The target is a nitrogen regulatory protein of the P-II family from Desulfoluna.

Target sequence: MYLMMVVVQSEETADELITGFMDLGVTMSTVVDATDALEIISHHVPLFAGFRLMAGGGITRSRAIFSIVESDALLTRLKKFIGRTISGGREERGFYTVTPMTEGGPLSSLI

Starting minibinder sequence: SPKYNKVLIFLGPTKNKEFIKEIMKMLHEFEKKGALVFYALGPDYAFFDVKVESKERQKEVKEEAEKIAKKYNEVAHMGTN

Backbone model:
């Protein structure tokens, strides 16, 4: 299982990704302001320290999508879809990162 | 509910299990008040997607998470919609 984060510079690209993620079988996604997400990224994945420069560089409508990815097969399909959507489109500085996840679910399921 | 205000909470890098447990207990109190909470645990982090019914409730979640983080000398990284 994986926690995947995708940052894009437009709401239109974010909406396209969310729709495609649902079609590919992603069951859990949340969307937040990318400024908040860049703070999270800079502390968790140091290789992306340059993202603070992007935030200062006018990412005014940027969105971050956090998704739960349940399998390696789904992750592979998602990477291809993200690559096509970012590379083939109008998205200049889109990126994604993936981190291992050991468990997850509704919090009420633990109680 | 047709509308949610969201708080994303990211805890990490940390191995402080008591900190994570206290955040979970606090979020469960908000579940009793109608919040929808999804959790994810990794090797050195915890992630929470919190959906609440108002901006006031959203602010309360953020404030409680900050209090707990301060108590444990930890940081709660948070995002909203």
């Amino acid at each position: 299982m994986y926690l995947m984060m995708v940052v894009v510079q437009s709401e239109e690209t974010a909406d396209e990704l969310i729709t495609g993620f649902m079609d590919l079988g992603v069951t859990m996604s949340t969307v937040v302001d990318a400024t908040d997400a860049l703070e999270i990224i800079s502390h968790h994945v140091p290789l992306f320290a340059g993202f603070r420069l992007m935030a200062g560089g006018g990412i005014t409508r940027s969105r971050a999508i956090f998704s739960i990815v349940e399998s390696d097969a789904l992750l592979t399909r998602l990477k291809k879809f993200i690559g096509r959507t970012i590379s083939g489109g109008r998205e200049e500085r889109g990126f994604y990162t993936v981190t291992p996840m050991t468990e997850g679910g509704p919090l009420s399921s633990l109680i | 509910s047709p509308k949610y205000n969201k708080v994303l909470i990211f805890l990490g890098p940390t191995k402080n299990k008591e900190f994570i447990k206290e955040i979970m207990k606090m979020l469960h109190e908000f579940e009793k008040k109608g919040a929808l909470v999804f959790y994810a645990l990794g090797p050195d982090y915890a992630f929470f997607d919190v959906k609440v019914e108002s901006k006031e409730r959203q602010k309360e979640v953020k404030e409680e998470a900050e209090k707990i983080a301060k108590k444990y000398n930890e940081v709660a990284h948070m995002g909203t919609n």

All structures and binding effects described here are computed, and none has been measured.

## Variant 1: L8V and H77F

The L8V/H77F variant is expected to bind far more strongly than the starting design. On the binder's fourth strand, H77 lies against target I40 and H43, whereas F77 settles among V32, A34, A37, L38 and F66, a nonpolar cluster that should suit phenylalanine better than histidine. On the first strand, the shorter V8 keeps target V32 and F66 but releases T30. The gain belongs to the pair, and this variant becomes the parent for further substitutions.

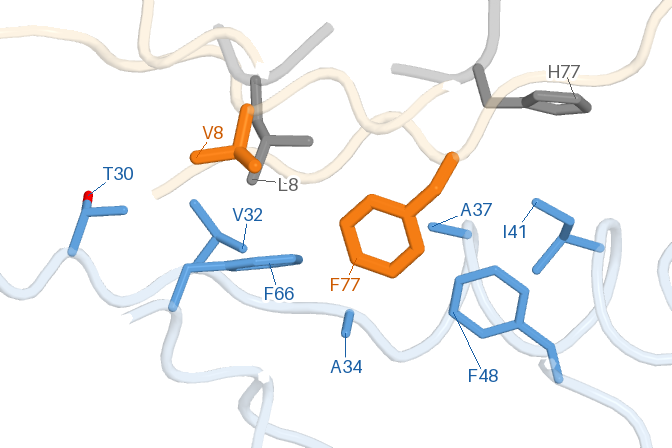
H77F and L8V near target V32, A37 and F66, with old side chains gray, new ones orange and target residues blue. Here and below, any dashes link polar atoms that lie close in one sampled model; the discussion ignores those that don't recur across predictions.

## Variant 2: F10Y and H28K

Next to the parent, the F10Y/H28K variant is predicted to bind much worse. Binder F10 packs against target L3, F48 and F66, but Y10, with its added hydroxyl, finds no lasting partner. In the binder's first helix, K28 trades histidine's contact with target I111 for a salt bridge to E11. Binder P43 and Y45 also stop packing on target P100, which suggests a broad rearrangement.

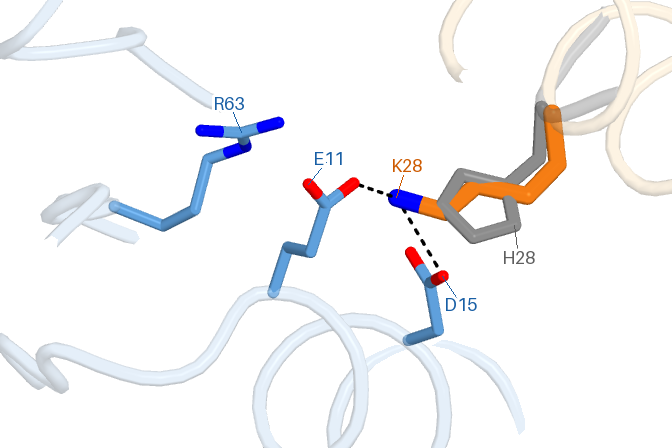
H28K with target E11, D15 and R63, the parent laid onto the variant's pose.

## Variant 3: K6M, L41I and F47W

Given K6M, L41I and F47W, predicted binding drops. Methionine cannot replace the hydrogen bonds from binder K6 to target T30 and the V31 backbone. I41 preserves the second strand's backbone pairing with target T102 and E103, and the larger W47 adds target M28 and T30 to L3 and F66. Binder V7 takes over V8's contacts, so the first strand may have slipped.

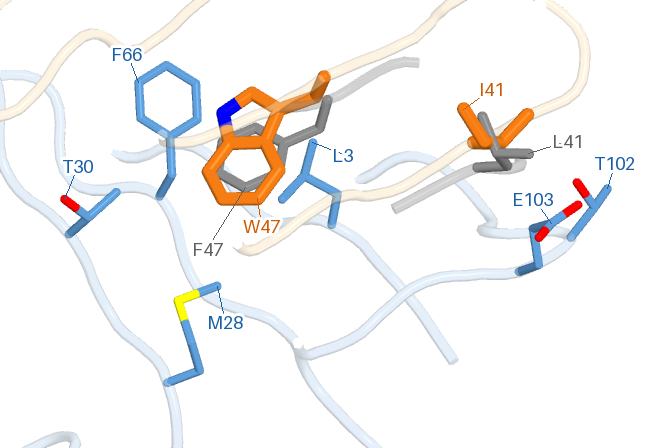
L41I and F47W with target L3, M28, T30, F66, T102 and E103.

## Variant 4: L27Q and F77V

With the parent as the baseline, L27Q and F77V lower the predicted affinity. Binder position 27 only grazes target L107 before and after. V77, however, leaves the nonpolar cluster for target E39 and I40. Valine is probably too short to fill the space that the ring occupies.

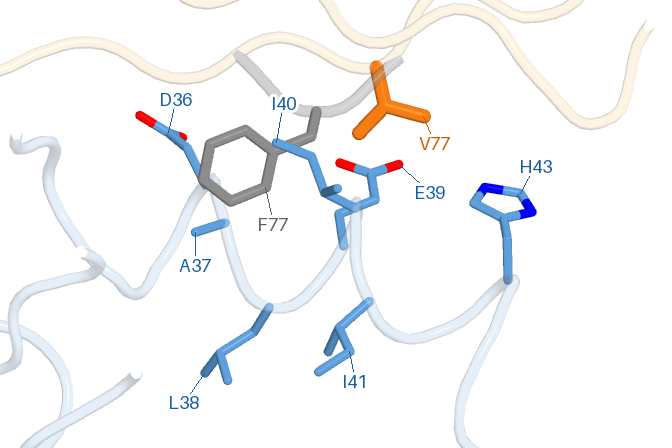
F77V beside target A37, L38, E39 and I40.

## Variant 5: V8L, P43Y and F77D

Our model suggests that V8L, P43Y and F77D severely hinder recognition of the target. No reliable pose emerges, so only the parent's contacts can guide interpretation. V8L restores the starting residue, and P43Y replaces a loop proline resting on target P100. F77D is the likeliest cause, since burying a carboxylate among nonpolar side chains is costly.

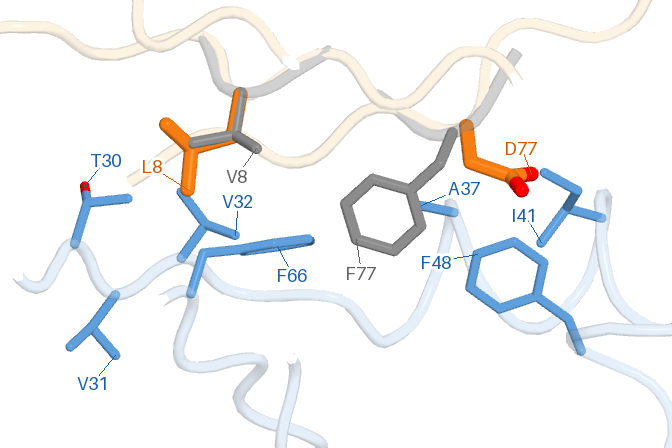
F77D and V8L near target V32, A37 and F66, the variant laid onto the parent's pose.

## Variant 6: F10Y, Y45V and K62M

After F10Y, Y45V and K62M, the interface is plausibly about as stable as before. Y10 retains only target L3. On the binder's third strand, V45 keeps target T99 and gains M101, while giving up L3 and P100, including the tyrosine's hydrogen bond to the P100 backbone. Binder position 62 stays clear of the target. The substitutions may be neutral or may offset one another, and the parent is retained.

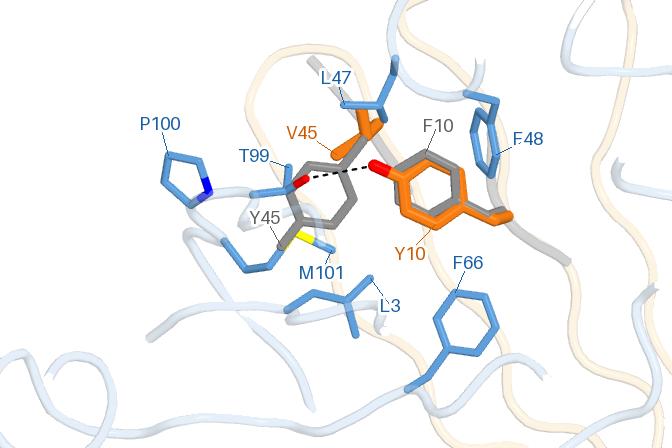
F10Y and Y45V with target L3, F48, T99, P100 and M101.

## Variant 7: F38V, L41R and D49P

The F38V/L41R/D49P variant is expected to bind far more weakly than the parent. On the binder's second strand, V38 loses the ring's packing against target M28 and I68, although R41 keeps the backbone pairing with T102 and E103. P49 forfeits the aspartate's hydrogen bond to target T30 and, lacking an amide hydrogen, may also distort the third strand.

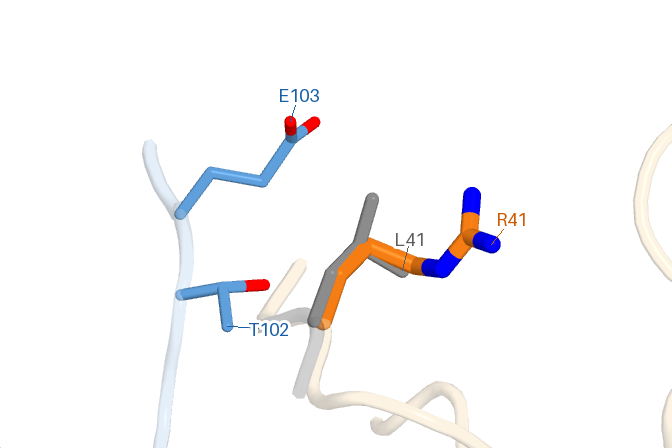
L41R beside target T102 and E103.

## Variant 8: Y45H, F77V and G79D

Compared with the parent, the Y45H/F77V/G79D variant is predicted to bind much worse. The model cannot place it with confidence. It lacks the ring at binder position 77, introduces a charge where G79 skirts target V32, D33 and A37, and alters the residue packed against L3, T99 and P100. Repulsion from target D33 could compound the loss of packing.

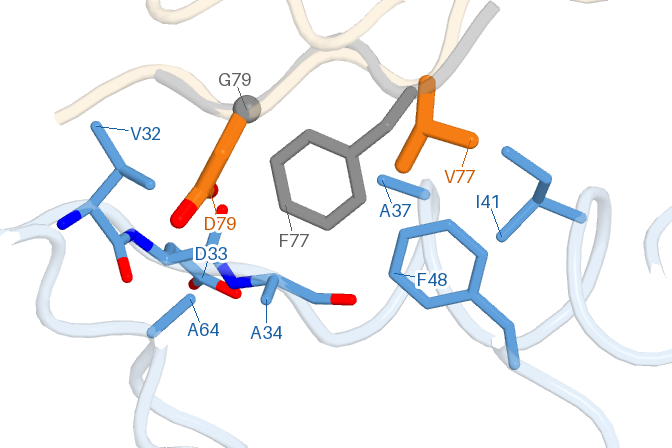
F77V and G79D near target V32, D33 and A37, the variant laid onto the parent's pose.

## Variant 9: E31H, G42H and G79V

Computed binding falls with E31H, G42H and G79V. In the binder's first helix, H31 still touches target S108 but loses the glutamate's hydrogen bond to its backbone and the packing on L107. Both former glycines gain contacts, H42 with target M101 and V79 with V32 and A37. Yet the pose shifts and first-strand contacts are lost, perhaps because the added bulk displaces the binder.

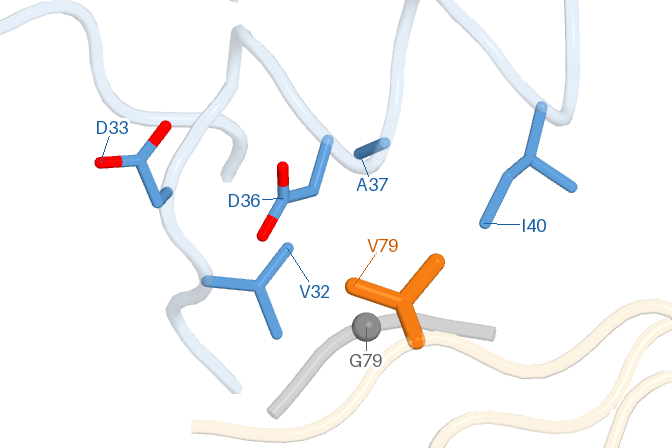
G79V with target V32, D33 and A37.

## Variant 10: G12M and T80R

Relative to the parent, G12M and T80R reduce the modelled affinity. Binder G12 lies just within reach of target V45 and F48, but methionine forms no stable contact. R80 keeps the backbone pairing with target D33. Elsewhere, binder K6 loses its hydrogen bonds and I9 moves onto target V32 and F66. The contacts at the substituted sites do not explain this disturbance.

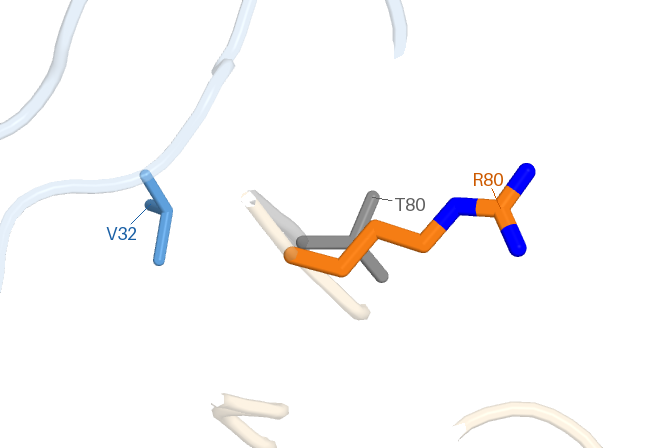
T80R beside target V32.

## Variant 11: L27G, Y39D and L41Y

The model indicates that L27G, Y39D and L41Y greatly impair recognition. No dependable pose is found. In the parent, binder Y39 lies along target E103 to L107, reaches L110 and hydrogen-bonds to E103. Aspartate would remove that broad surface and place like charges close together. G27 may also weaken the binder's helix, while the bulkier Y41 alters a position paired with target T102 and E103.

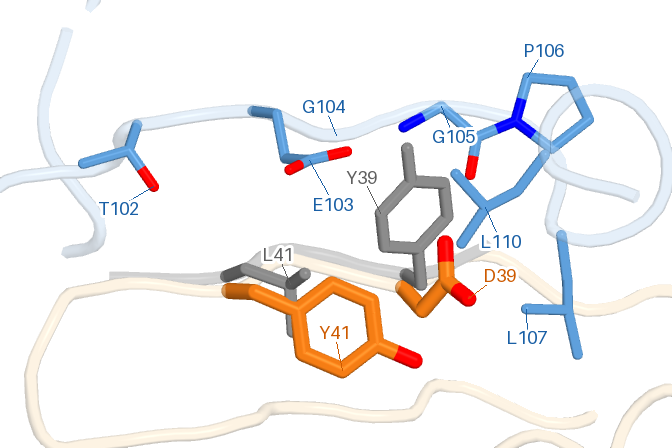
Y39D and L41Y along target T102 to L107, the variant laid onto the parent's pose.

## Variant 12: F38V and F77L

The interface after F38V and F77L is plausibly less stable. Binder V38 retains target M28 and G105 but loses I68 and G104. L77 moves out to target E39, I40 and H43, much as valine does. Hydrophobicity alone thus seems insufficient at position 77, where a flat ring may be needed.

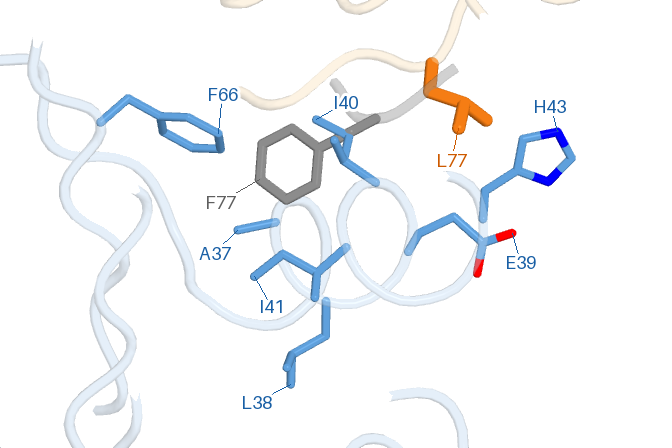
F77L with target A37, E39, I40, H43 and F66.

## Variant 13: H28K, Y45V and M78L

The H28K/Y45V/M78L variant is predicted to show stronger binding than the parent. Binder K28 exchanges target I111 for packing on L107 and a hydrogen bond to the L110 backbone, roles suited to lysine's long chain and terminal amine. V45 again contacts target T99 and M101, while binder F47 and D49 gain M28. Position 78 only brushes target A37 with either side chain.

H28K and Y45V each appeared earlier alongside F10Y without a gain, so their value may depend on context, and no single substitution can be credited. All three are carried forward in the new parent.

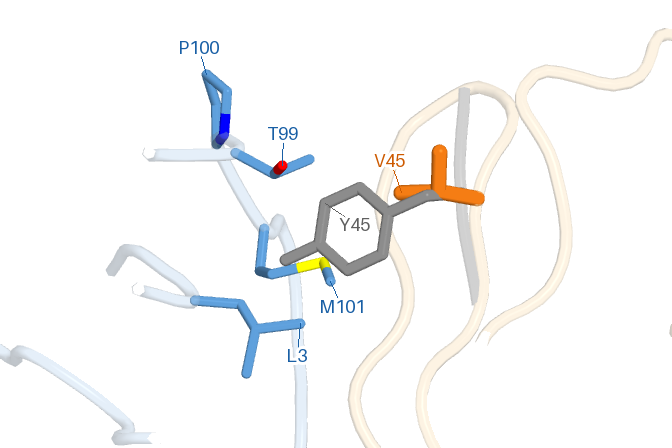
Y45V with target L3, T99, P100 and M101.

## Variant 14: V45F and N81V

Against the new parent, the V45F/N81V variant is predicted to bind much worse. Binder F45 reaches target L3 but gives up M101, and F47 and D49 lose M28. The terminal residue 81 remains peripheral. The ring may shift the third strand, although tyrosine fits here in earlier parents, so bulk alone does not explain so large a loss.

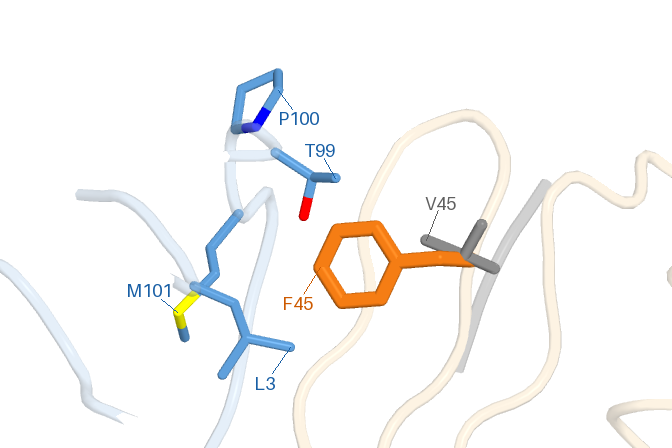
V45F with target L3, T99, P100 and M101.

## Variant 15: Y39Q, A40M and L41V

With Y39Q, A40M and L41V, expected binding declines. Binder Q39 keeps the backbone pairing with target G105 and packing on L107, but loses the tyrosine's other contacts, including the hydrogen bond to E103. V41 remains paired with target T102 and E103. M40 extends beyond target M101 to M1, I68 and G104, which apparently does not compensate, particularly as binder K28 also loses its hold.

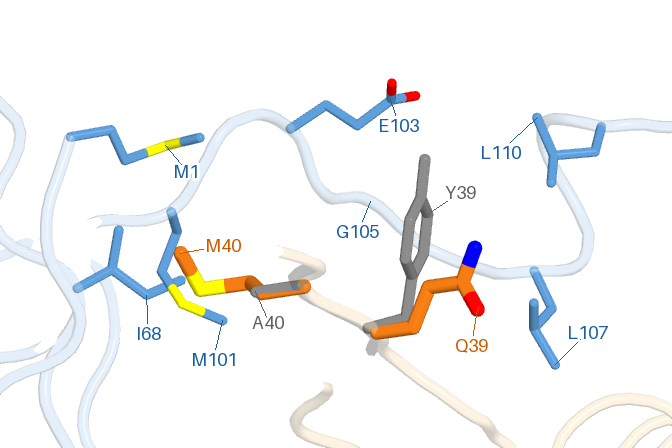
Y39Q and A40M with target M1, I68, M101, E103 and L107.

## Variant 16: P13L, F77H and T80S

Taking the parent as the baseline, P13L, F77H and T80S sharply lower the predicted affinity. Binder H77 returns to target I40 and H43, abandoning a cluster that now includes I41 and F48. S80 trades the pairing with target D33 for a backbone hydrogen bond to D36, and the loop residue L13 meets target H43. The fourth strand appears to lose its seating.

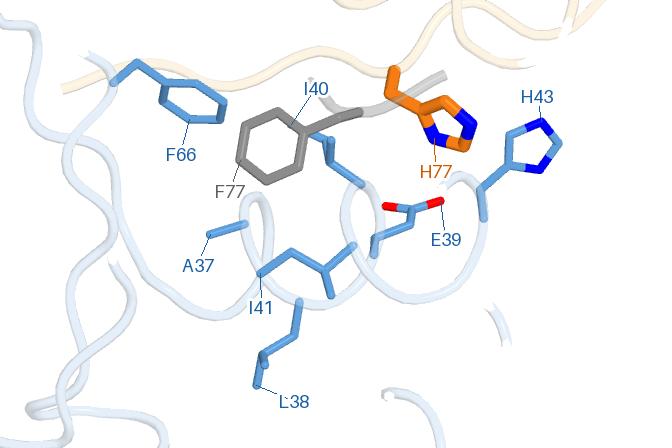
F77H with target A37, L38, I40, H43 and F66.

## Variant 17: F10Y, K28E and L41N

Our model suggests that F10Y, K28E and L41N hinder recognition. Binder Y10 gains a hydrogen bond to target T99 but loses L47, and N41 preserves the backbone pairing. E28 loses most contact with target L107 and the hydrogen bond to L110, as expected if that bond requires a side-chain donor.

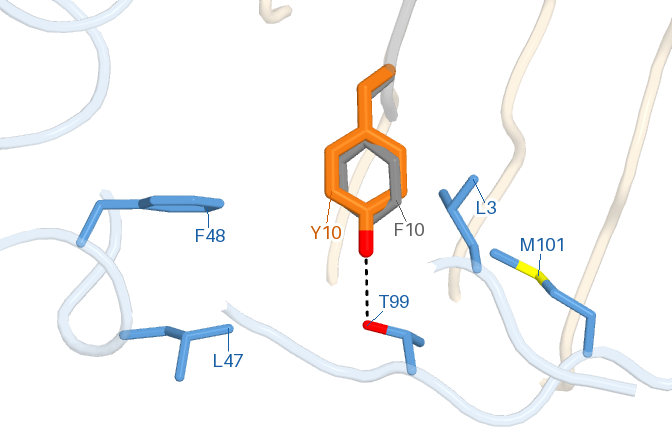
F10Y with target L3, L47, F48 and T99.

## What the predictions favor

The best design is variant 13, which carries L8V, H28K, Y45V, H77F and M78L and is predicted to bind far better than the starting design, with a confidently modelled interface.

Final sequence: SPKYNKVVIFLGPTKNKEFIKEIMKMLKEFEKKGALVFYALGPDVAFFDVKVESKERQKEVKEEAEKIAKKYNEVAFLGTN

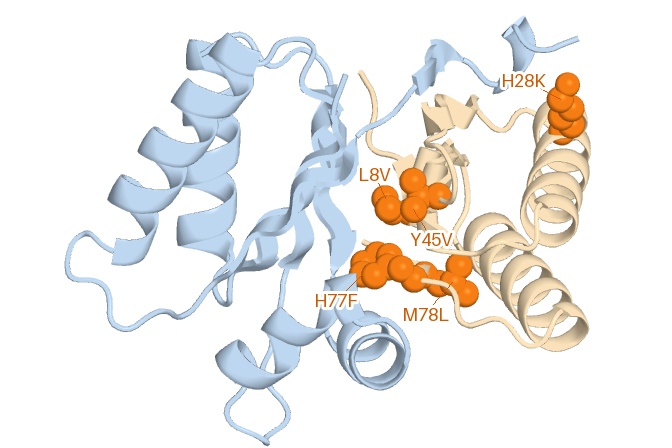
The final complex, with the target pale blue, the binder pale orange and side chains that differ from the start as orange spheres.

The predictions favor a binder that pairs its backbone with two stretches of the target: V37, Y39 and L41 with target T102 to L107, and T80 with target D33. Several side chains preserve the pairing at position 41, although none appears in an improved variant.

Nonpolar packing supports this framework. The clearest preference is for phenylalanine at binder position 77, within the cluster around target V32, A37 and F66. The favored design also keeps tyrosine at 39 along the target's C-terminal segment, phenylalanines at 10, 38 and 47, and compact valines at 8 and 45. Its polar anchors include K6 and D49 at target T30, and K28 and E31 at the backbones of L110 and S108.

With the caveat that substitutions are always tested in combination, the predictions argue against aliphatic, polar or charged residues at 77, smaller side chains at 38 and 39, phenylalanine at 45, proline at 49, and replacing the glycine at 79. New contacts at one site seem to offer little when they come with a loss of established packing elsewhere.